# Side-chain replacements in an antibody Fv against a YwqK family antitoxin

The target is a toxin-antitoxin system YwqK family antitoxin from Pedobacter.

Target sequence (residues cited without a prefix): MKREVSVLLCVLMLASCKPVELKQIDLMKRRVAIQRETTTVRAELQDEGMLILPKMENTYYWFEKGTINSSQGAYSGKVLHGQFRVYDRTTKQVLESGKFRKGLKNGRWLLWNSTGLLKRREIYNDGNLAGMTINYDSLGKPADTLKYKNGVLVIKKLSAVDTSGFISKVKRFFKGKNK

Starting Fv (heavy chain H: and light chain L:, each numbered sequentially): VH: QVQLQESGAELVRPGASVKLSCKASGYTFTAYYSNWVKQRPGQGLEWIGNILSLSGYTNYNQKFKDKATLTVDKSSNTAYIQLSSPTSEDSAVYYCTRQHHHIVYWGQGTTLTVSA VL: DIQLTQSPALMSASPGEKVTMTCSASSSVIDIYWYQQKPRSSPKPWIYLDDDLASGVPARFSGSGSGTSYSLTISSMEAEDAATYYCQQLLDPPSTFGGGTKLELK

Predicted structure:
């Protein structure tokens, strides 16, 4: 009788635990959803057979036991690979959008203000900032532009038309005067 | 439900300035870009420009910079496009769109006919 | 300005066929939006942010790409999918549209 009760409880608990595996409902893409205090994170993980040899200079993003982690030069769970999105938990609107490739940020990364306007746009090449990063002011207007090569800032350009200024000659492009 | 209602069809003579409107309803946000898009009969889509609701900051397609003037009236939640000195090449459907976060809302379009 | 080139301009597909159309940018873009337009109708948002399906879009549609090369895929053609599809780069002014791909039912 005790064994039958134990088996029944295990069966009921296994049936009740079925929703626990819903985080990874698309096994080909290995999708997870993580609820945080004010946000929901949706991410895609590496395939089971994906081989990733970490490099000491890189910061890897990985998932383990319901948590997204980052670490330099190593990882211990499944790396992020594919789509990454952060949503406001209440409004369901996107706050951050980007993609990972083998645990590294790759391609465009967009961050949004809670007002619905773009806050920042970044470009990554396998974990390194590359190309043009644009920061927007609180009204959604471009405020400055940063050019990166292999993660290194090489040009910073402030908007010539800011809210304070018809003084376009004094703008921060002094370091980029020769541009 | 966010809905964009554009002004009705227009028939104008060449050179007679025209102003088209786009009013939004069913939304609670105040920060957005309003865009205008042109489509001639049997042709593709052309982006004309946009205007930021909070500051009036504008971006124009250079092709339309001397043709179109974009304005916004925040109190009525209405965006406008004014077309100067219209010609037969300006005969088209004009769409307004509105962007908030990653979502883009479209109006039904306003047909403008410039008489020959 | 970033020019978008859609290929092919015209294509046909039978029901059940896989359909892929492309959108190529003259320089790297931050994002591609896709629209479906049927005759005498306004364009409808179809794919946001290059791979996020708009509300009500069937799961047989997908988007992919990065940098200068983007695609829209229909895993299995249905008659209702016959339309003209446009790509747009929206987030880096001045915004531009591709010339469109007209998809016909064979």
């Amino acid at each position: 009788m005790k064994r039958e009760v134990s088996v029944l409880l295990c069966v009921l608990m296994l049936a009740s635990c079925k929703p626990v595996e819903l985080k990874q409902i698309d096994l080909m893409k290995r999708r997870v959803a993580i609820q945080r205090e004010t946000t929901t994170v949706r991410a895609e993980l590496q395939d089971e057979g994906m081989l990733i040899l970490p490099k000491m200079e890189n910061t890897y993003y990985w998932f383990e036991k319901g948590t997204i982690n980052s670490s330099q030069g190593a990882y211990s769970g499944k790396v992020l690979h594919g789509q990454f999105r952060v949503y406001d938990r209440t409004t369901k609107q996107v706050l951050e959008s980007g993609k990972f490739r083998k645990g590294l940020k790759n391609g465009r990364w967009l961050l949004w203000n809670s007002t619905g306007l773009l806050k920042r746009r970044e470009i990554y090449n396998d974990g390194n900032l590359a190309g043009m990063t644009i920061n927007y002011d609180s009204l959604g207007k471009p405020a400055d532009t940063l050019k990166y090569k292999n993660g290194v800032l090489v040009i910073k350009k402030l908007s010539a038309v800011d809210t304070s200024g018809f003084i376009s000659k004094v703008k921060r492009f002094f370091k980029g005067k020769n541009k | 439900q966010v809905q964009l209602q554009e002004s009705g069809a227009e028939l104008v003579r060449p050179g007679a300035s025209v102003k088209l409107s786009c009013k939004a309803s069913g939304y609670t946000f105040t920060a957005y870009y309003s865009n205008w898009v042109k489509q001639r009969p049997g042709q593709g889509l052309e982006w004309i420009g946009n205007i930021l609701s909070l500051s009036g900051y504008t971006n124009y397609n250079q092709k339309f910079k001397d043709k179109a003037t974009l304005t916004v009236d925040k109190s009525s939640n209405t965006a406008y496009i004014q077309l100067s000195s219209p010609t037969s090449e300006d005969s088209a459907v004009y769409y307004c769109t509105r962007q908030h976060h990653h979502i883009v809302y479209w109006g039904q379009g306003t047909t403008l006919t410039v008489s020959a | 300005d970033i020019q978008l080139t859609q290929s092919p301009a015209l294509m046909s597909a039978s029901p059940g066929e896989k359909v892929t159309m492309t959108c190529s940018a003259s320089s790297s873009v931050i994002d591609i939006y896709w629209y479906q337009q049927k005759p005498r109708s306004s364009p409808k948002p179809w794919i946001y942010l290059d791979d996020d399906l708009a509300s009500g879009v069937p799961a047989r549609f997908s988007g992919s790409g990065s940098g200068t090369s983007y695609s829209l895929t229909i895993s299995s053609m249905e008659a209702e999918d016959a339309a003209t599809y446009y790509c747009q780069q929206l987030l880096d002014p001045p915004s531009t549209f591709g010339g469109g791909t007209k998809l016909e039912l064979k």

All structures and binding outcomes here are computed predictions, with no measured affinities behind them.

## Step 1. H:Tyr57 and L:Leu91

The replacements are H:tyrosine 57 to threonine in CDR-H2 and L:leucine 91 to glycine in CDR-L3. H:Tyr57 packs against Lys141 and Pro142, while L:Leu91 grazes Leu110 and Trp112.

With these replacements in place, the binder is predicted to underperform the starting design by a wide margin. No reliable pose emerges. Glycine may leave a hydrophobic patch uncovered and loosen its loop, but the two changes cannot be separated. The starting design remains the running best.

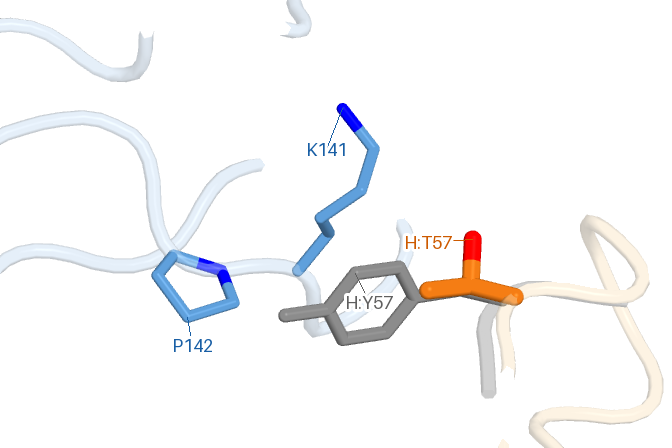
H:tyrosine 57 to threonine beside Lys141 and Pro142, with the old side chain in gray, the new one in orange and target residues in blue. These views use one predicted model apiece and draw its polar contacts as dashes; some don't hold up in repeat predictions, and the text doesn't count them.

## Step 2. H:Tyr32

This step changes H:tyrosine 32 to phenylalanine in CDR-H1. The tyrosine makes only light contact with Leu117.

The predicted effect on binding is roughly neutral. Phenylalanine keeps that light contact, suggesting that the hydroxyl contributes little. Hydrogen bonds appear from H:Tyr33 to the Leu118 backbone and from L:Asp52 to Tyr87, without evident benefit. The replacement is not kept.

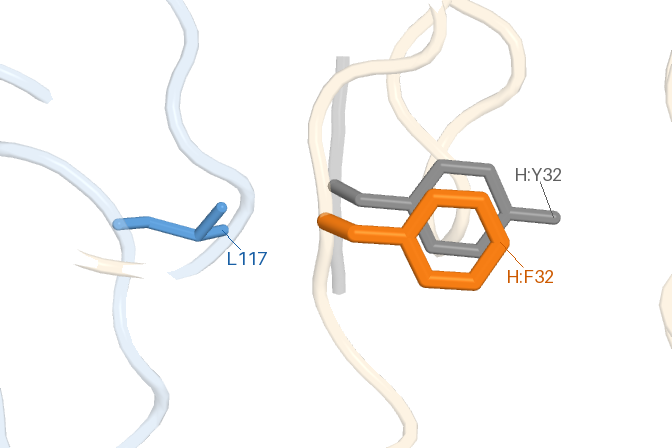
H:tyrosine 32 to phenylalanine, with Leu117.

## Step 3. H:Ser55 and L:Asp51

H:serine 55 to aspartate in CDR-H2 is paired with L:aspartate 51 to serine in CDR-L2. H:Ser55 brushes Leu139, and L:Asp51 forms salt bridges with Arg85 and Lys99.

According to the prediction, this variant binds far worse than the running best, and its placement on the target is uncertain. Removing a carboxylate from basic partners could be costly, as could placing one beside a leucine. Both replacements are discarded.

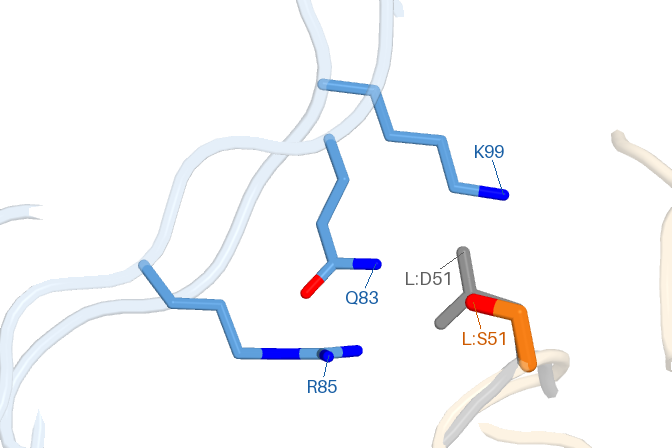
L:aspartate 51 to serine, with Gln83, Arg85 and Lys99.

## Step 4. H:Ala31

The replacement is H:alanine 31 to valine in CDR-H1, where the alanine rests against Thr115 and Leu117.

The binder carrying it approximately matches the running best in predicted binding. Valine packs against Leu117 but no longer Thr115, and H:His101 gains a hydrogen bond to the Gly116 backbone. Extra bulk appears to offer no advantage here, and alanine stays.

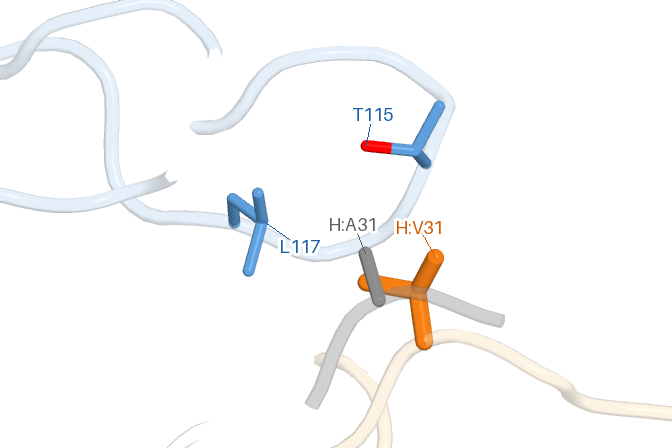
H:alanine 31 to valine, with Thr115 and Leu117.

## Step 5. H:Tyr57 and L:Val29

This step combines H:tyrosine 57 to asparagine with L:valine 29 to aspartate in CDR-L1. The tyrosine lies against Lys141 and Pro142; the valine has no persistent target contact.

With both in place, the binder is predicted to outperform the running best, and it takes over that role. H:Asn57 makes no lasting contact, whereas L:Asp29 packs against Ile123 and hydrogen-bonds through its backbone to Arg108. H:Ser55 now meets Lys141, L:Asp51 meets Gln83, and L:Asp52 hydrogen-bonds to Tyr87. A negative charge plausibly suits the surroundings of Arg108, although neither replacement can be credited alone.

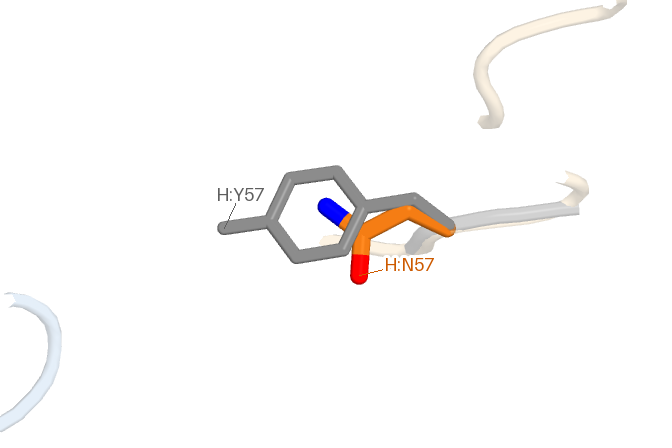
H:tyrosine 57 to asparagine, with no target residue near enough to be drawn.

## Step 6. L:Asp51 and L:Pro93

The replacements are L:aspartate 51 to proline and, in CDR-L3, L:proline 93 to threonine. L:Asp51 packs against and hydrogen-bonds to Gln83 and forms a salt bridge with Arg85. L:Pro93 has no regular partner on the target.

Their computed effect on binding is strongly negative, and no dependable pose results. As in step 3, the charge facing Arg85 is lost. Adding a proline to one loop and removing one from another may also disturb their shapes. Neither change is retained.

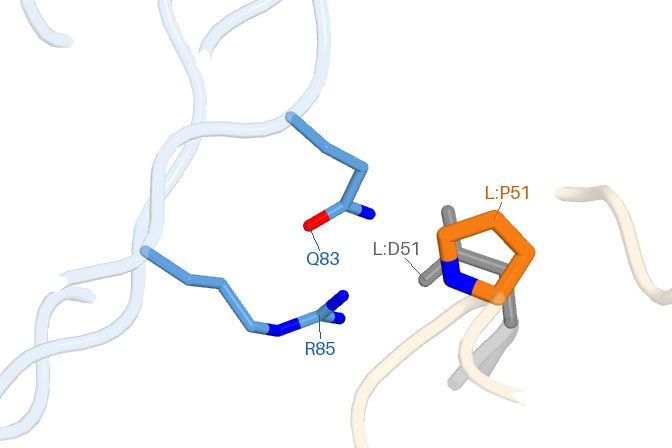
L:aspartate 51 to proline, with Gln83 and Arg85.

## Step 7. L:Leu91

This step changes L:leucine 91 to phenylalanine. In the running best, the leucine only skims Leu110 and Arg121.

According to the prediction, the variant binds better than the running best, which it replaces. The ring packs against Leu110, Trp112 and Leu118, and the residue's backbone hydrogen-bonds to Arg121. L:Leu49 gains packing against Arg85, while L:Asp51 loses its hydrogen bond to Gln83. The gain belongs to this single replacement, probably because the larger aromatic side chain covers a hydrophobic patch that leucine hardly reaches.

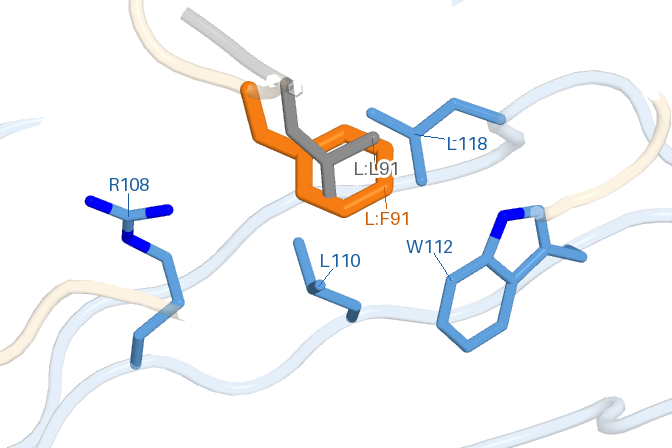
L:leucine 91 to phenylalanine, with Arg108, Leu110, Trp112 and Leu118.

## Step 8. H:Tyr33 and L:Asp29

H:tyrosine 33 to phenylalanine in CDR-H1 accompanies L:aspartate 29 to valine. H:Tyr33 packs against Leu117 and hydrogen-bonds to the Leu118 backbone. L:Asp29 now sits in light contact with Gly107 and Arg108.

The binder carrying this pair falls far below the running best in predicted binding. H:Phe33 keeps the packing but not the hydrogen bond, and L:Val29 just reaches Arg108. Some packing is gained elsewhere, but the hydrogen bonds from H:His100 to the Thr115 backbone and from the L:Phe91 backbone to Arg121 disappear. Lost negative charge near Arg108 is a possible cause, though it is not isolated. The pair is dropped.

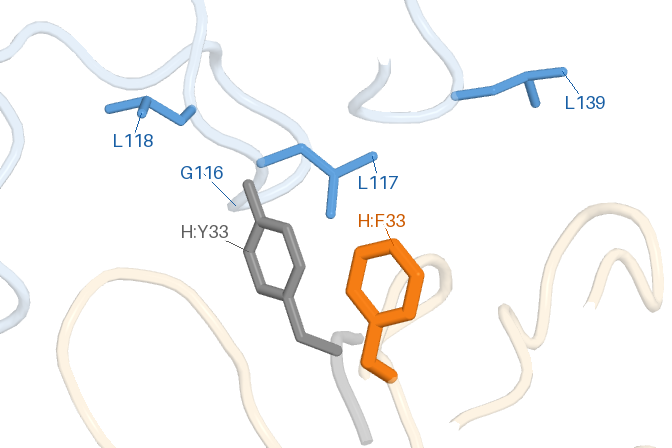
H:tyrosine 33 to phenylalanine, with Gly116, Leu117, Leu118 and Leu139.

## Step 9. L:Asp92

The replacement is L:aspartate 92 to glutamate in CDR-L3. The aspartate forms salt bridges with Arg108 and Arg121.

With glutamate in place, the binder is predicted to underperform the running best substantially. The salt bridges persist, but the neighboring L:Phe91 backbone loses its hydrogen bond to Arg121. The extra methylene may displace the arginine or the loop, which would make side-chain length important as well as charge. Aspartate stays.

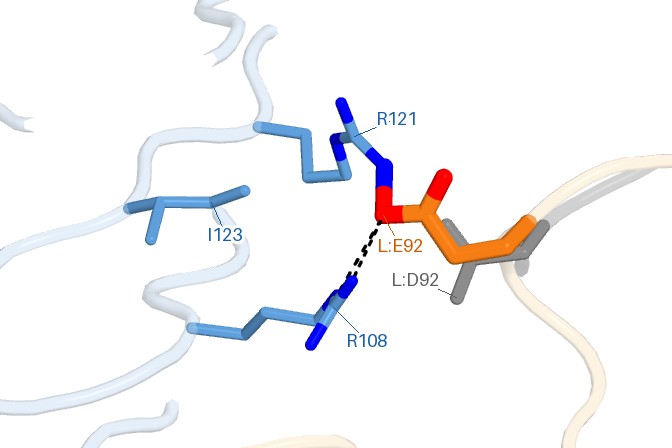
L:aspartate 92 to glutamate, with Arg108, Arg121 and Ile123.

## Step 10. H:Ser55 and L:Leu49

This step pairs H:serine 55 to isoleucine with L:leucine 49 to tyrosine in CDR-L2. H:Ser55 lies against Leu139. L:Leu49 packs against Arg85 and Trp112, and its backbone hydrogen-bonds to Arg85.

The predicted effect on binding is sharply negative, with no trustworthy pose. Both new side chains are larger, so crowding at either site is possible, but there are no contacts to confirm it. The running best is unchanged.

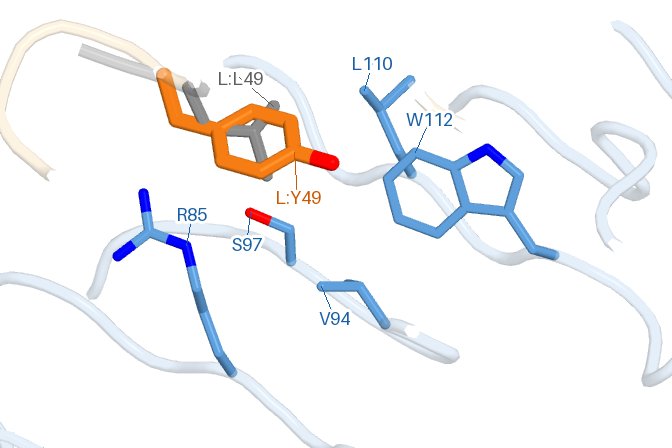
L:leucine 49 to tyrosine, with Arg85, Val94, Leu110 and Trp112.

## Step 11. L:Asp29 and L:Leu49

The replacements are L:aspartate 29 to isoleucine and L:leucine 49 to methionine. The aspartate grazes Gly107 and Arg108, and the leucine contacts Arg85 and Trp112.

According to the prediction, this variant binds much worse than the running best. L:Ile29 brushes Arg108, and L:Met49 holds on to Arg85 but loses Trp112. L:Ile30 gains packing against Arg108, while L:Asp52 loses its hydrogen bond to Tyr87. Methionine may fit less well than branched leucine, and, as in step 8, a hydrophobic residue displaces the charge at L:29. Neither replacement is carried forward.

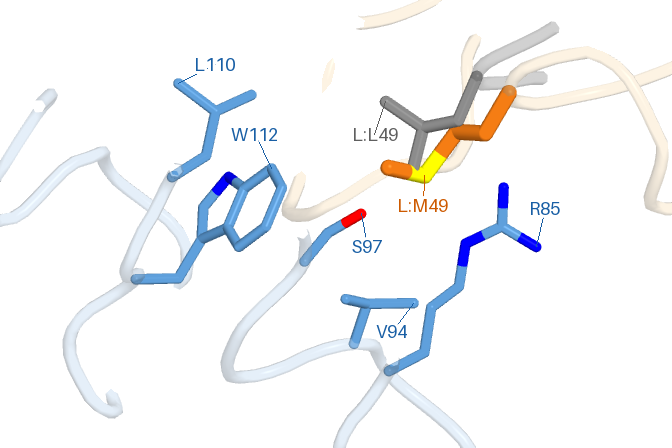
L:leucine 49 to methionine, with Arg85, Val94, Leu110 and Trp112.

## Step 12. L:Ile30 and L:Asp31

Adjacent CDR-L1 residues change: L:isoleucine 30 to tyrosine and L:aspartate 31 to glycine. The isoleucine touches Arg108 lightly, and the aspartate forms a salt bridge with it.

The binder carrying both trails the running best widely in predicted binding. L:Tyr30 packs against Leu110 and Arg121 and makes a backbone hydrogen bond to Arg108, but L:Gly31 cannot form a salt bridge. L:Asp92 also loses its bridge to Arg108, and L:Phe91 its hydrogen bond to Arg121. The new packing apparently does not compensate for the disrupted polar network, and the pair is rejected.

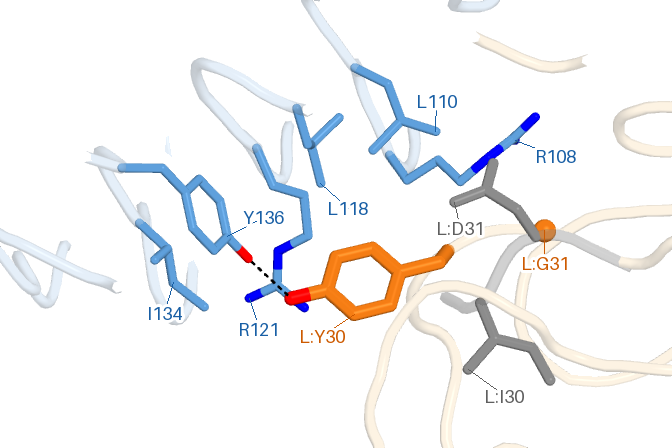
L:isoleucine 30 to tyrosine and L:aspartate 31 to glycine, with Arg108, Leu110, Leu118 and Arg121.

## Step 13. H:Ala31 and H:Tyr33

This step combines H:alanine 31 to glycine with H:tyrosine 33 to leucine. Both original residues pack against Leu117, and the tyrosine also hydrogen-bonds to the Leu118 backbone.

With these in place, the binder is predicted to outperform the running best, and both are carried forward. H:Gly31 skims Thr115, Gly116 and Leu117, while H:Leu33 only brushes Leu117. However, H:Leu52 gains packing against Leu117 and Lys141, and H:Leu54 against Leu117. Smaller CDR-H1 residues may let CDR-H2 settle closer to the target. The tyrosine's hydrogen bond appears dispensable, which makes its loss a less likely explanation for step 8.

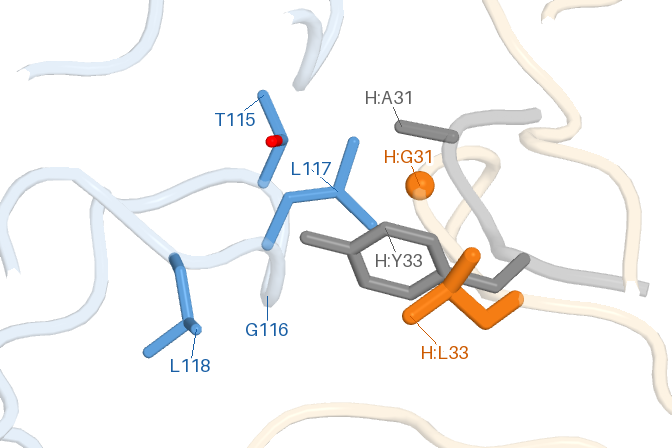
H:alanine 31 to glycine and H:tyrosine 33 to leucine, with Thr115, Gly116, Leu117 and Leu118.

## Step 14. H:Asn59 and L:Phe91

H:asparagine 59 to isoleucine in CDR-H2 is paired with L:phenylalanine 91 to glycine. H:Asn59 has no sustained target contact. L:Phe91 covers Leu110, Trp112 and Leu118, with a backbone hydrogen bond to Arg121.

The computed effect on binding is negative. H:Ile59 also stays clear of the target, and L:Gly91 makes only a backbone hydrogen bond to Arg108. L:Asp29 gains packing against Ile123 and L:Gly65 a backbone hydrogen bond to Lys99. Loss of the aromatic packing is the likelier cause, consistent with steps 1 and 7. Neither change is kept.

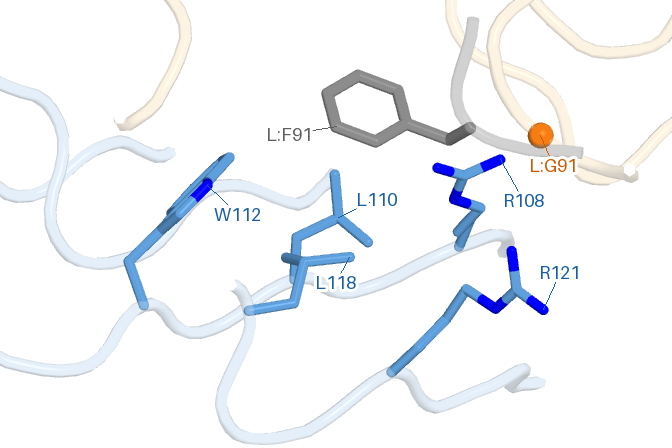
L:phenylalanine 91 to glycine, with Arg108, Leu110, Trp112, Leu118 and Arg121.

## Step 15. H:Ser55 and H:His102

The replacements are H:serine 55 to proline and, in CDR-H3, H:histidine 102 to glycine. H:Ser55 lies against Leu139 and Lys141. H:His102 packs against Gln93 and Val94 and hydrogen-bonds to the Val94 backbone.

According to the prediction, this variant binds far worse than the running best. H:Pro55 retains only Leu139, and H:Gly102 merely grazes Trp112. H:Leu52 trades Lys141 for Leu139, H:Leu54 loses Leu117, and H:His101 loses its backbone hydrogen bond to Trp112. Both loops seem less well seated, so either change could be responsible. Both are discarded.

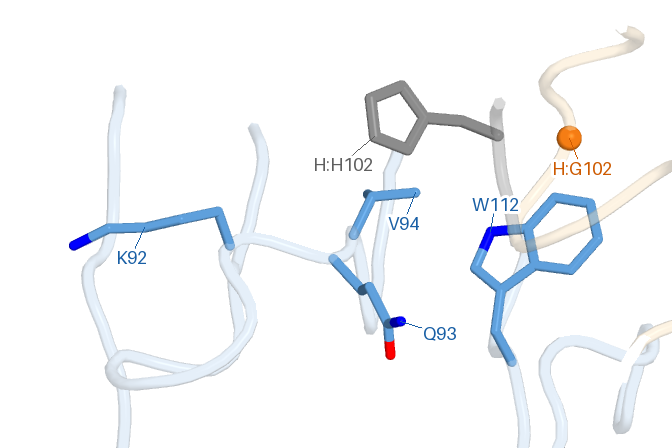
H:histidine 102 to glycine, with Lys92, Gln93, Val94 and Trp112.

## Resulting design and target preferences

The best design overall comes from step 13 and carries H:Gly31, H:Leu33, H:Asn57, L:Asp29 and L:Phe91. It is predicted to bind far better than the starting design, with a confidently modelled interface.

Final Fv: VH: QVQLQESGAELVRPGASVKLSCKASGYTFTGYLSNWVKQRPGQGLEWIGNILSLSGNTNYNQKFKDKATLTVDKSSNTAYIQLSSPTSEDSAVYYCTRQHHHIVYWGQGTTLTVSA VL: DIQLTQSPALMSASPGEKVTMTCSASSSDIDIYWYQQKPRSSPKPWIYLDDDLASGVPARFSGSGSGTSYSLTISSMEAEDAATYYCQQLFDPPSTFGGGTKLELK

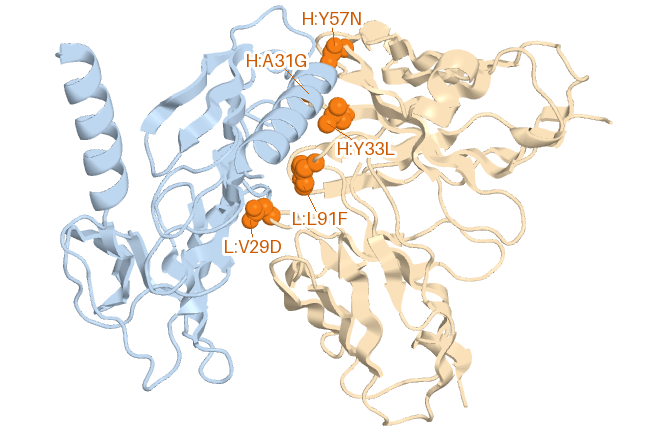
The final complex, with the target in pale blue, the binder in pale orange and side chains that differ from the start as orange spheres.

The predictions favor acidic light-chain residues facing the target's basic strands. L:Asp31 pairs with Arg108, L:Asp92 with Arg108 and Arg121, L:Asp50 with Lys99, and L:Asp51 with Arg85, despite the like charge of nearby Glu44. Aspartate also appears preferable to a hydrophobic residue at L:29. Among these charges, L:91 is best served by an aromatic ring over Leu110, Trp112 and Leu118, and L:49 by leucine against Arg85 and Val94.

On the heavy chain, H:His100, H:His101 and H:His102 supply packing and hydrogen bonds around Gln93, Val94, Trp112, Thr115 and Gly116, although the first two are never varied. H:Leu52 and H:Leu54 provide hydrophobic packing around Leu117 and Leu139 to Lys141, apparently helped by smaller residues at H:31 and H:33.

The predictions disfavor lengthening L:Asp92, even with its charge preserved. On less direct evidence from paired replacements, they also argue against removing the acids at L:29, L:31 or L:51, replacing L:Leu49 or H:Ser55, and reducing L:91 or H:102 to glycine.